The binder covered a broad surface of the bacterial protein NinB, running from a helical face across a loop to a group of strands. That surface mixed exposed hydrophobic side chains with many charged ones, mostly basic.

The target sequence: MAEKRRFVIRSREIAERAAEFVRGLPIRERPLEVVVRPHKSKRSLEQNAYYWQLIGEIADFMGDDKRSVSLEMKARFLEPVKIVRLSDGSQAAIYPSTADMTVKELAAFCEMIEAFAIRELGFVRMVA

The starting design, a 64-residue minibinder with two helices: NEEEEEEKVLEAHPGDMKETAAQFKSILKKADPKERKEILEAFKEIFEKQIQYQKDYLEEIAEQ

A model of the two together, with the target as the first chain:
Amino acid sequence: MAEKRRFVIRSREIAERAAEFVRGLPIRERPLEVVVRPHKSKRSLEQNAYYWQLIGEIADFMGDDKRSVSLEMKARFLEPVKIVRLSDGSQAAIYPSTADMTVKELAAFCEMIEAFAIRELGFVRMVA
Amino acid sequence: NEEEEEEKVLEAHPGDMKETAAQFKSILKKADPKERKEILEAFKEIFEKQIQYQKDYLEEIAEQ
């Protein structure tokens, strides 16, 4: 597999180097692709892992399924992505993945979950 | 403290993927047939973002 060239655009200088690199790319019969997308840091990945650890601890405390606890927290604190009609005429909400949230959004969500669990559920963290 | 030095290797976030799959199955099973395309598209977008999340992580650790 050919190696990819990757630039994390943290400054104008890096952006300029990326532009120069693209300008120098060869024109080939099989064309090259340039992809620009938001960079996710390792801290955002660690924050998502923390979310599922927190949900798991709450689920264990309640004796409940972690996916049910996660969806309940989303229903309490997040806006649904879409609301759809069921065959019986009622509605169901589709909630976002935590993988689609920013680090700041996910951290705030985790804080709301923990505060709710402590205050309303009597949750106590299992920390040695 | 050196929290950035101790990087946690994510084994894929099965909770996130499984939760989305459970939502999809439950809603699609009970959905008005007229809603089917819209539901499929909404969940396709969610799954694509989850896959991209994992791909971005793997690329990030490969850069180190």

All structures, and all verdicts on whether binding rose, fell or held steady, were computed rather than measured.

## Mutant 1: Glu5→Arg and Lys30→Arg

In the binder's first helix, Glu5 had no steady partner, while Lys30 lay against target Leu86 and hydrogen-bonded through its backbone to Ser87. The mutant was predicted to bind better and became the best design so far. Arg30 kept the same contacts, Arg5 found no steady partner either, and binder Asp56 now leaned on target Lys40. These contacts did little to explain the gain.

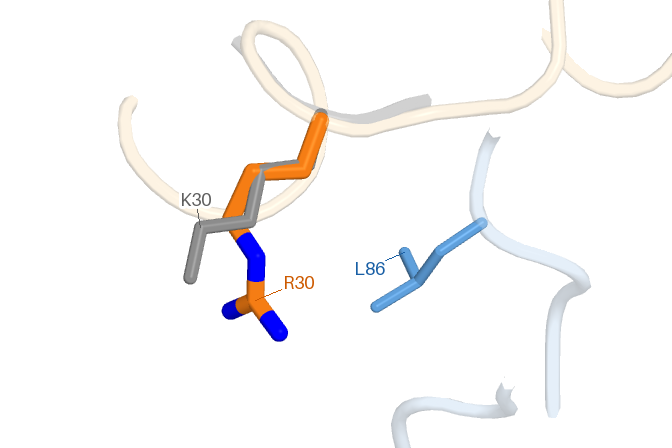
Lys30→Arg beside Leu86, with the old side chain gray, the new one orange and target residues blue. Dashes in these pictures mark polar contacts in a single prediction; the discussion ignores those that don't recur across predictions.

## Mutant 2: Glu19→Asp and Ile46→Leu

Glu19, in the first helix, sat among target Trp52, Arg67 and Leu71, hydrogen-bonding to Ser70 and forming a salt bridge with Lys74. Ile46, in the second, only grazed target Ile94, Tyr95 and Ser97. This mutant was expected to bind far less tightly than the best design so far. It had no reliable pose. Aspartate's shorter reach may have fitted the site poorly, though Leu46 could have contributed.

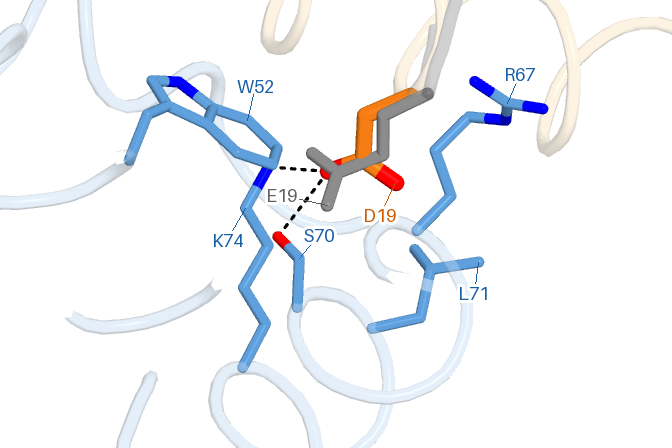
Glu19→Asp with target Trp52, Arg67, Ser70, Leu71 and Lys74.

## Mutant 3: Asp16→Asn and Phe43→Val

Asp16 hydrogen-bonded to target Asn48, Trp52 and Thr98, and Phe43, in the second helix, rested on target Ile94. The mutations left a weaker predicted binder, with no dependable placement. Asparagine replaces an acceptor oxygen with a donor and valine offers less hydrophobic surface, so either could have hurt.

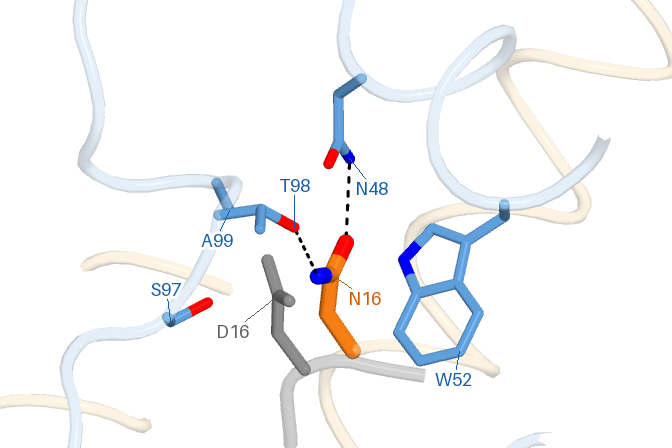
Asp16→Asn with target Asn48, Trp52, Ser97, Thr98 and Ala99.

## Mutant 4: Glu19→Asp and Phe43→Ile

Glu19 bridged to target Lys74, while Phe43 covered target Ile94. Modelled binding was far worse than that of the best design so far, and the pose was uncertain. Charge and hydrophobicity were both conserved, which suggested that length or shape mattered at one or both sites.

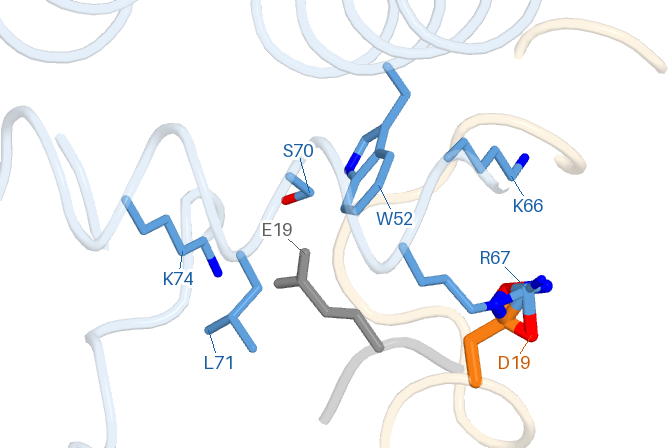
Glu19→Asp with target Trp52, Lys66, Arg67, Ser70, Leu71 and Lys74.

## Mutant 5: Glu38→Asp and Phe43→Ala

Both residues faced the target's strands from the second helix, Glu38 pairing with Lys82 and Phe43 touching Ile94. Given these mutations, the binder was predicted to bind worse. No clear pose emerged, but shortening could have strained the salt bridge or uncovered Ile94.

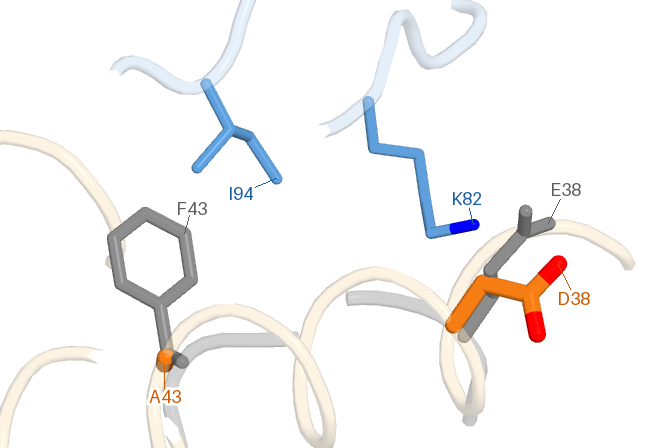
Glu38→Asp and Phe43→Ala laid onto the earlier design's pose, with target Lys82 and Ile94.

## Mutant 6: Glu19→Leu and Asp32→Val

Glu19 engaged target Ser70 and Lys74. Asp32, in the binder's loop, held target Arg85 through a salt bridge and a backbone hydrogen bond. The mutant was predicted to be far less able to bind and could not be placed reliably. Hydrophobic side chains cannot form salt bridges, so losing both carboxylates was a plausible cause.

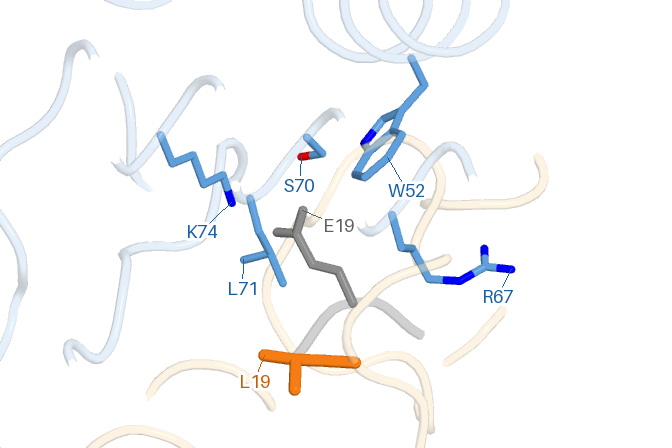
Glu19→Leu laid onto the earlier design's pose, with target Trp52, Arg67, Ser70, Leu71 and Lys74.

## Mutant 7: Arg30→Gln and Ala31→Val

Where the first helix met the loop, Arg30 lay on target Leu86, and both residues made backbone hydrogen bonds to target Ser87. This mutant was expected to bind much less tightly, and its position was unresolved. Branched valine may have disturbed the turn presenting that backbone, although its effect was not isolated.

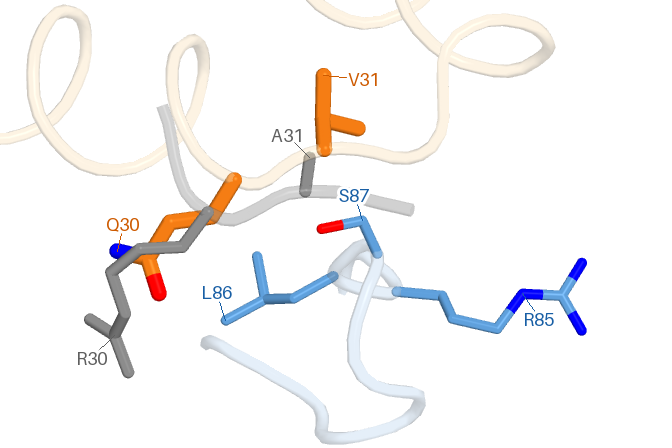
Arg30→Gln and Ala31→Val with target Arg85, Leu86 and Ser87.

## Mutant 8: Asp32→Asn and Ile46→Leu

Asp32 paired with target Arg85, while Ile46 only brushed the target around Tyr95. The mutations produced a weaker predicted binder without a trustworthy pose. Like valine earlier, asparagine removed the charge facing Arg85, a possible cause alongside the altered shape at position 46.

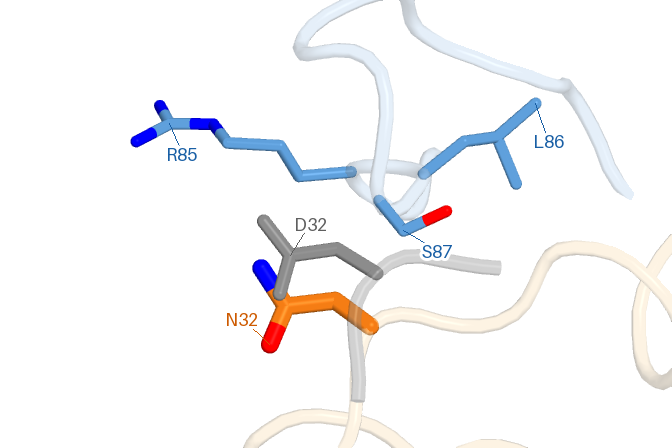
Asp32→Asn with target Arg85, Leu86 and Ser87.

## Mutant 9: Arg30→Lys and Tyr53→Leu

Arg30 touched target Leu86 and Ser87. Tyr53, in the second helix, lay against target Leu45, Asn48 and Ala99 and hydrogen-bonded to Asn48. Predicted binding was about on par with the best design so far, which was retained. Lys30 preserved the contacts, and Leu53 kept Leu45 and Ala99 but lost Asn48. Hydrophobic packing apparently sufficed at position 53 in this mutant.

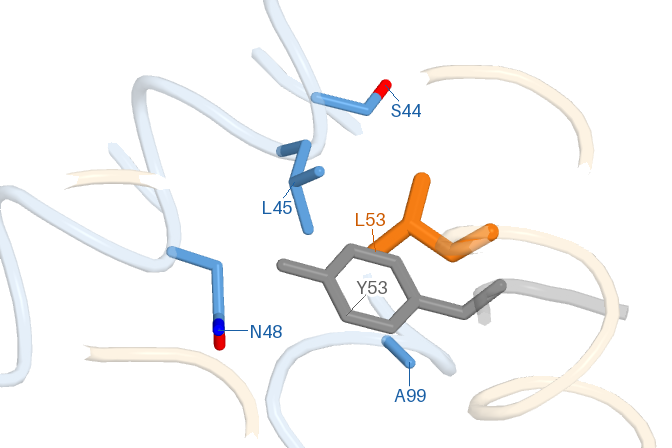
Tyr53→Leu with target Ser44, Leu45, Asn48 and Ala99.

## Mutant 10: Glu19→Asp and Arg30→Gln

Glu19 reached target Trp52, Arg67, Ser70, Leu71 and Lys74, and Arg30 met Leu86 and Ser87. With these mutations, the binder was expected to bind worse. Gln30 kept all the old contacts. Asp19 still bonded to Ser70 and Lys74 but lost Arg67, and binder Asp16 lost its hydrogen bond to target Trp52. Together with the earlier aspartate mutants, this suggested that glutamate's length mattered as well as its charge.

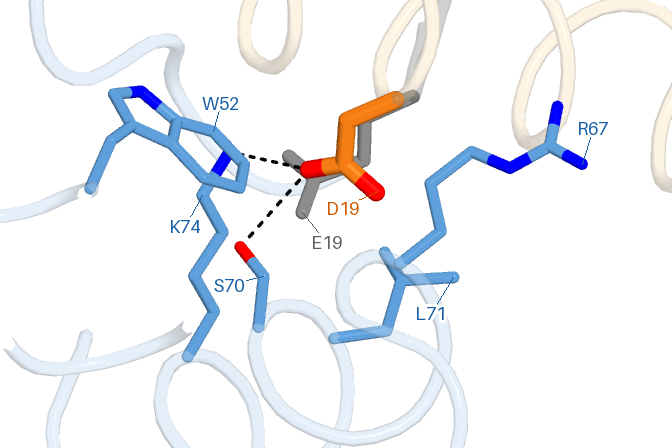
Glu19→Asp with target Trp52, Arg67, Ser70, Leu71 and Lys74.

## Mutant 11: Ile39→Leu and Lys49→Phe

In the second helix, Ile39 rested on target Val84 and Lys49 formed a salt bridge with target Asp100. The mutant was predicted to be much less able to bind, with no settled pose. A bulky neutral ring probably suited Asp100 poorly, though leucine might also have fitted Val84 less well.

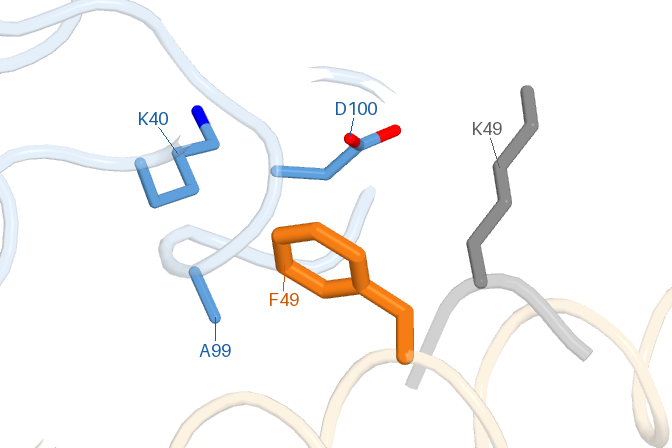
Lys49→Phe with target Lys40, Ala99 and Asp100.

## Mutant 12: Glu19→Lys and Asp56→Glu

Glu19 paired with target Lys74, and Asp56, late in the second helix, with target Arg37 and Lys40. This mutant was expected to bind far less tightly and lacked a credible pose. Placing a positive charge near Arg67 and Lys74 seemed a likelier cause than lengthening Asp56.

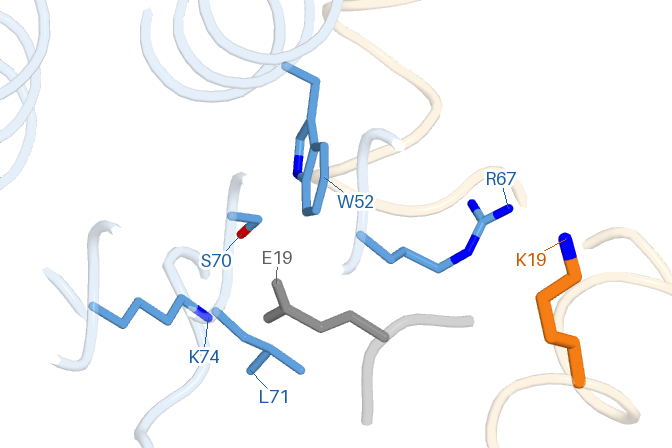
Glu19→Lys laid onto the earlier design's pose, with target Trp52, Arg67, Ser70, Leu71 and Lys74.

## Mutant 13: Asp16→Pro and Tyr53→Phe

Asp16 and Tyr53 both hydrogen-bonded to target Asn48, with Asp16 also bonding to Trp52 and Thr98. The mutations left a far weaker predicted binder whose placement was uncertain. Since the Leu53 mutant had managed without the hydroxyl, suspicion fell on proline, which removes the carboxylate and can distort a helix.

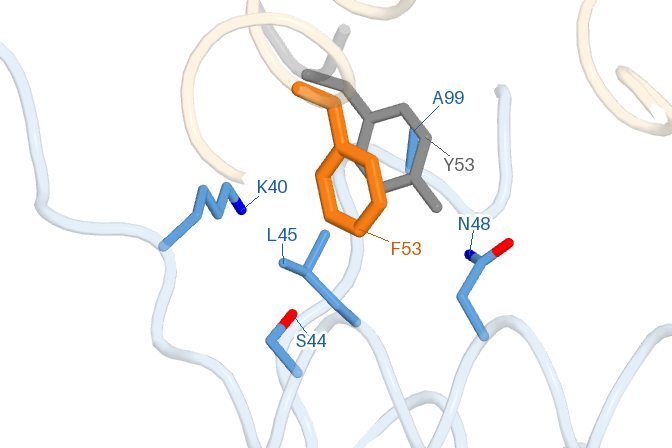
Tyr53→Phe with target Lys40, Ser44, Leu45, Asn48 and Ala99.

## Mutant 14: Gln23→Glu and Phe43→Trp

Gln23, in the first helix, touched target Leu71 and hydrogen-bonded to the backbone of Tyr95, while Phe43 lay on target Ile94. Computed binding was far worse than that of the best design so far, with no firm pose. Glutamate lacks glutamine's hydrogen-bond donor, and tryptophan may have fitted Ile94 poorly, as the smaller replacements may also have done.

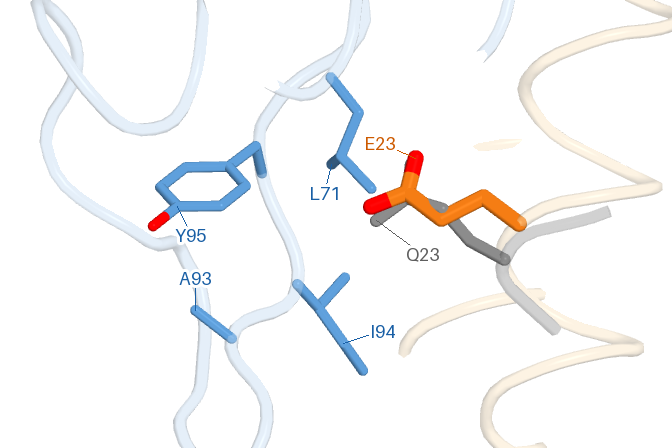
Gln23→Glu with target Leu71, Ala93, Ile94 and Tyr95.

## Mutant 15: Glu35→Asp and Lys49→Met

Glu35, early in the second helix, leaned on target Arg85, and Lys49 paired with target Asp100. Given these mutations, the binder was predicted to bind worse. Asp35 hardly reached Arg85, and Met49 touched Asp100 without a salt bridge. Those losses, with others at binder Asp16, Asp32 and Asp56, apparently outweighed new packing by binder Val9 and Ala12.

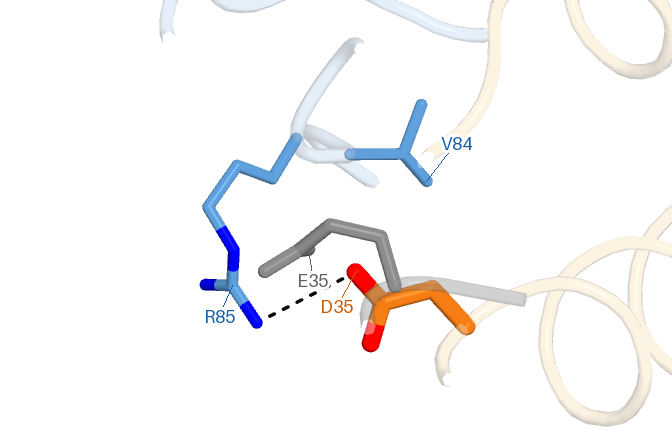
Glu35→Asp with target Val84 and Arg85.

## Mutant 16: Pro14→Gly and Lys18→Glu

In the first helix, Pro14 had no steady partner and Lys18 just grazed target Arg67. The mutant was predicted to be far better able to bind and became the best design so far. Neither new residue gained a contact, but the pose shifted. Binder Val9 settled on target Leu45 and Glu46, and binder Ala12 on Ala49, while packing was lost between Asp16 and target Trp52 and between Asp56 and target Lys40. Removing proline may have let the helix reseat, and glutamate may have relieved repulsion from Arg67, but their effects could not be separated.

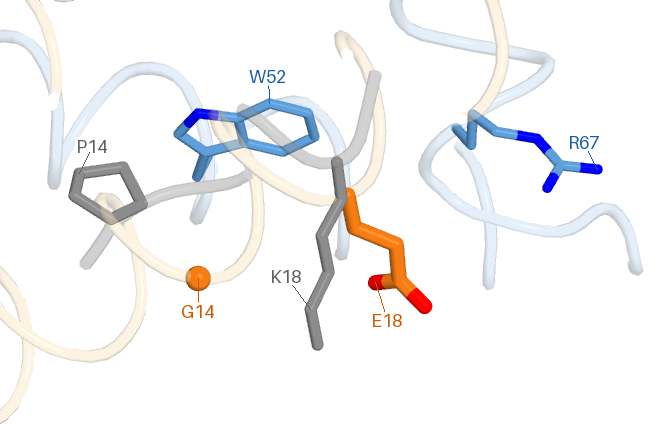
Lys18→Glu and Pro14→Gly with target Trp52 and Arg67.

## Mutant 17: Lys8→Ile and Glu18→Gln

In this new background, Lys8 lightly touched target Ala49 and Gln53, and Glu18 brushed target Arg67. The mutant was expected to bind far less tightly. Ile8 only grazed Ala49, while Gln18 gained a hydrogen bond to Arg67 and binder Arg5 a salt bridge with target Glu46. However, binder Val9 lost Glu46 and binder Tyr53 lost target Asp100. Neutralizing the charge near Arg67 may have mattered, but the contacts did not explain so large a drop.

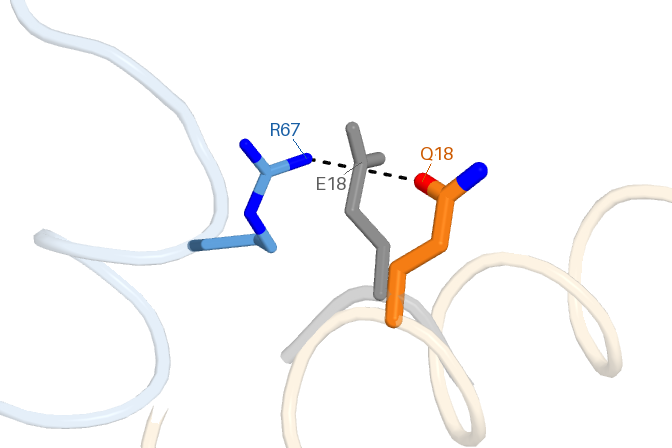
Glu18→Gln beside target Arg67.

## The best design and what NinB favored

The best design overall was mutant 16, carrying Glu5→Arg, Lys30→Arg, Pro14→Gly and Lys18→Glu. It was predicted to bind far better than the starting design, with a confidently modelled interface.

Its sequence: NEEEREEKVLEAHGGDMEETAAQFKSILKRADPKERKEILEAFKEIFEKQIQYQKDYLEEIAEQ

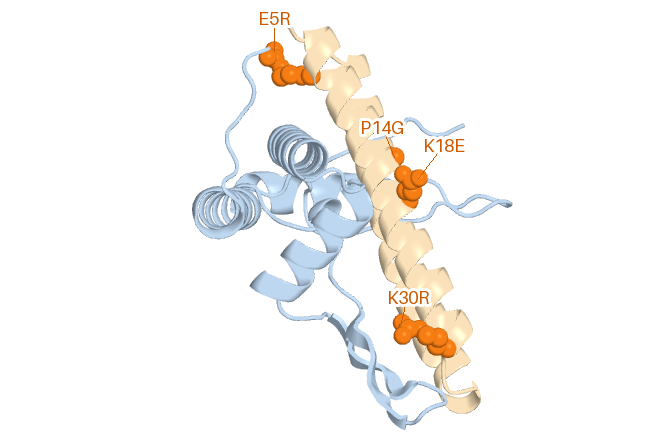
The whole final complex, with the target pale blue, the binder pale orange and side chains that differ from the start as orange spheres.

Because mutations came in pairs, preferences at single positions remained inferences. On the target's helical face, the predictions favored a full-length glutamate at binder position 19 for Ser70 and Lys74, and aspartate at 16 for Asn48, Trp52 and Thr98. They also favored Glu18 near target Arg67, together with glycine in place of Pro14.

Along the target's strands, the favored binder offered Ile27, Ile39 and Phe43 to Ala92, Val84 and Ile94, and the amide of Gln23 to the Tyr95 backbone. Its acidic Asp32 and Glu35 met target Arg85, and Glu38 met Lys82. Farther along, binder Lys49 complemented target Asp100, and Asp56 paired with target Arg37. Position 30 accepted lysine or arginine, probably because it bonded through its backbone, and position 53 accepted tyrosine or leucine.

The predictions argued against shortening, neutralizing or reversing the interface charges, resizing Phe43, and placing proline at 16 or valine at 31.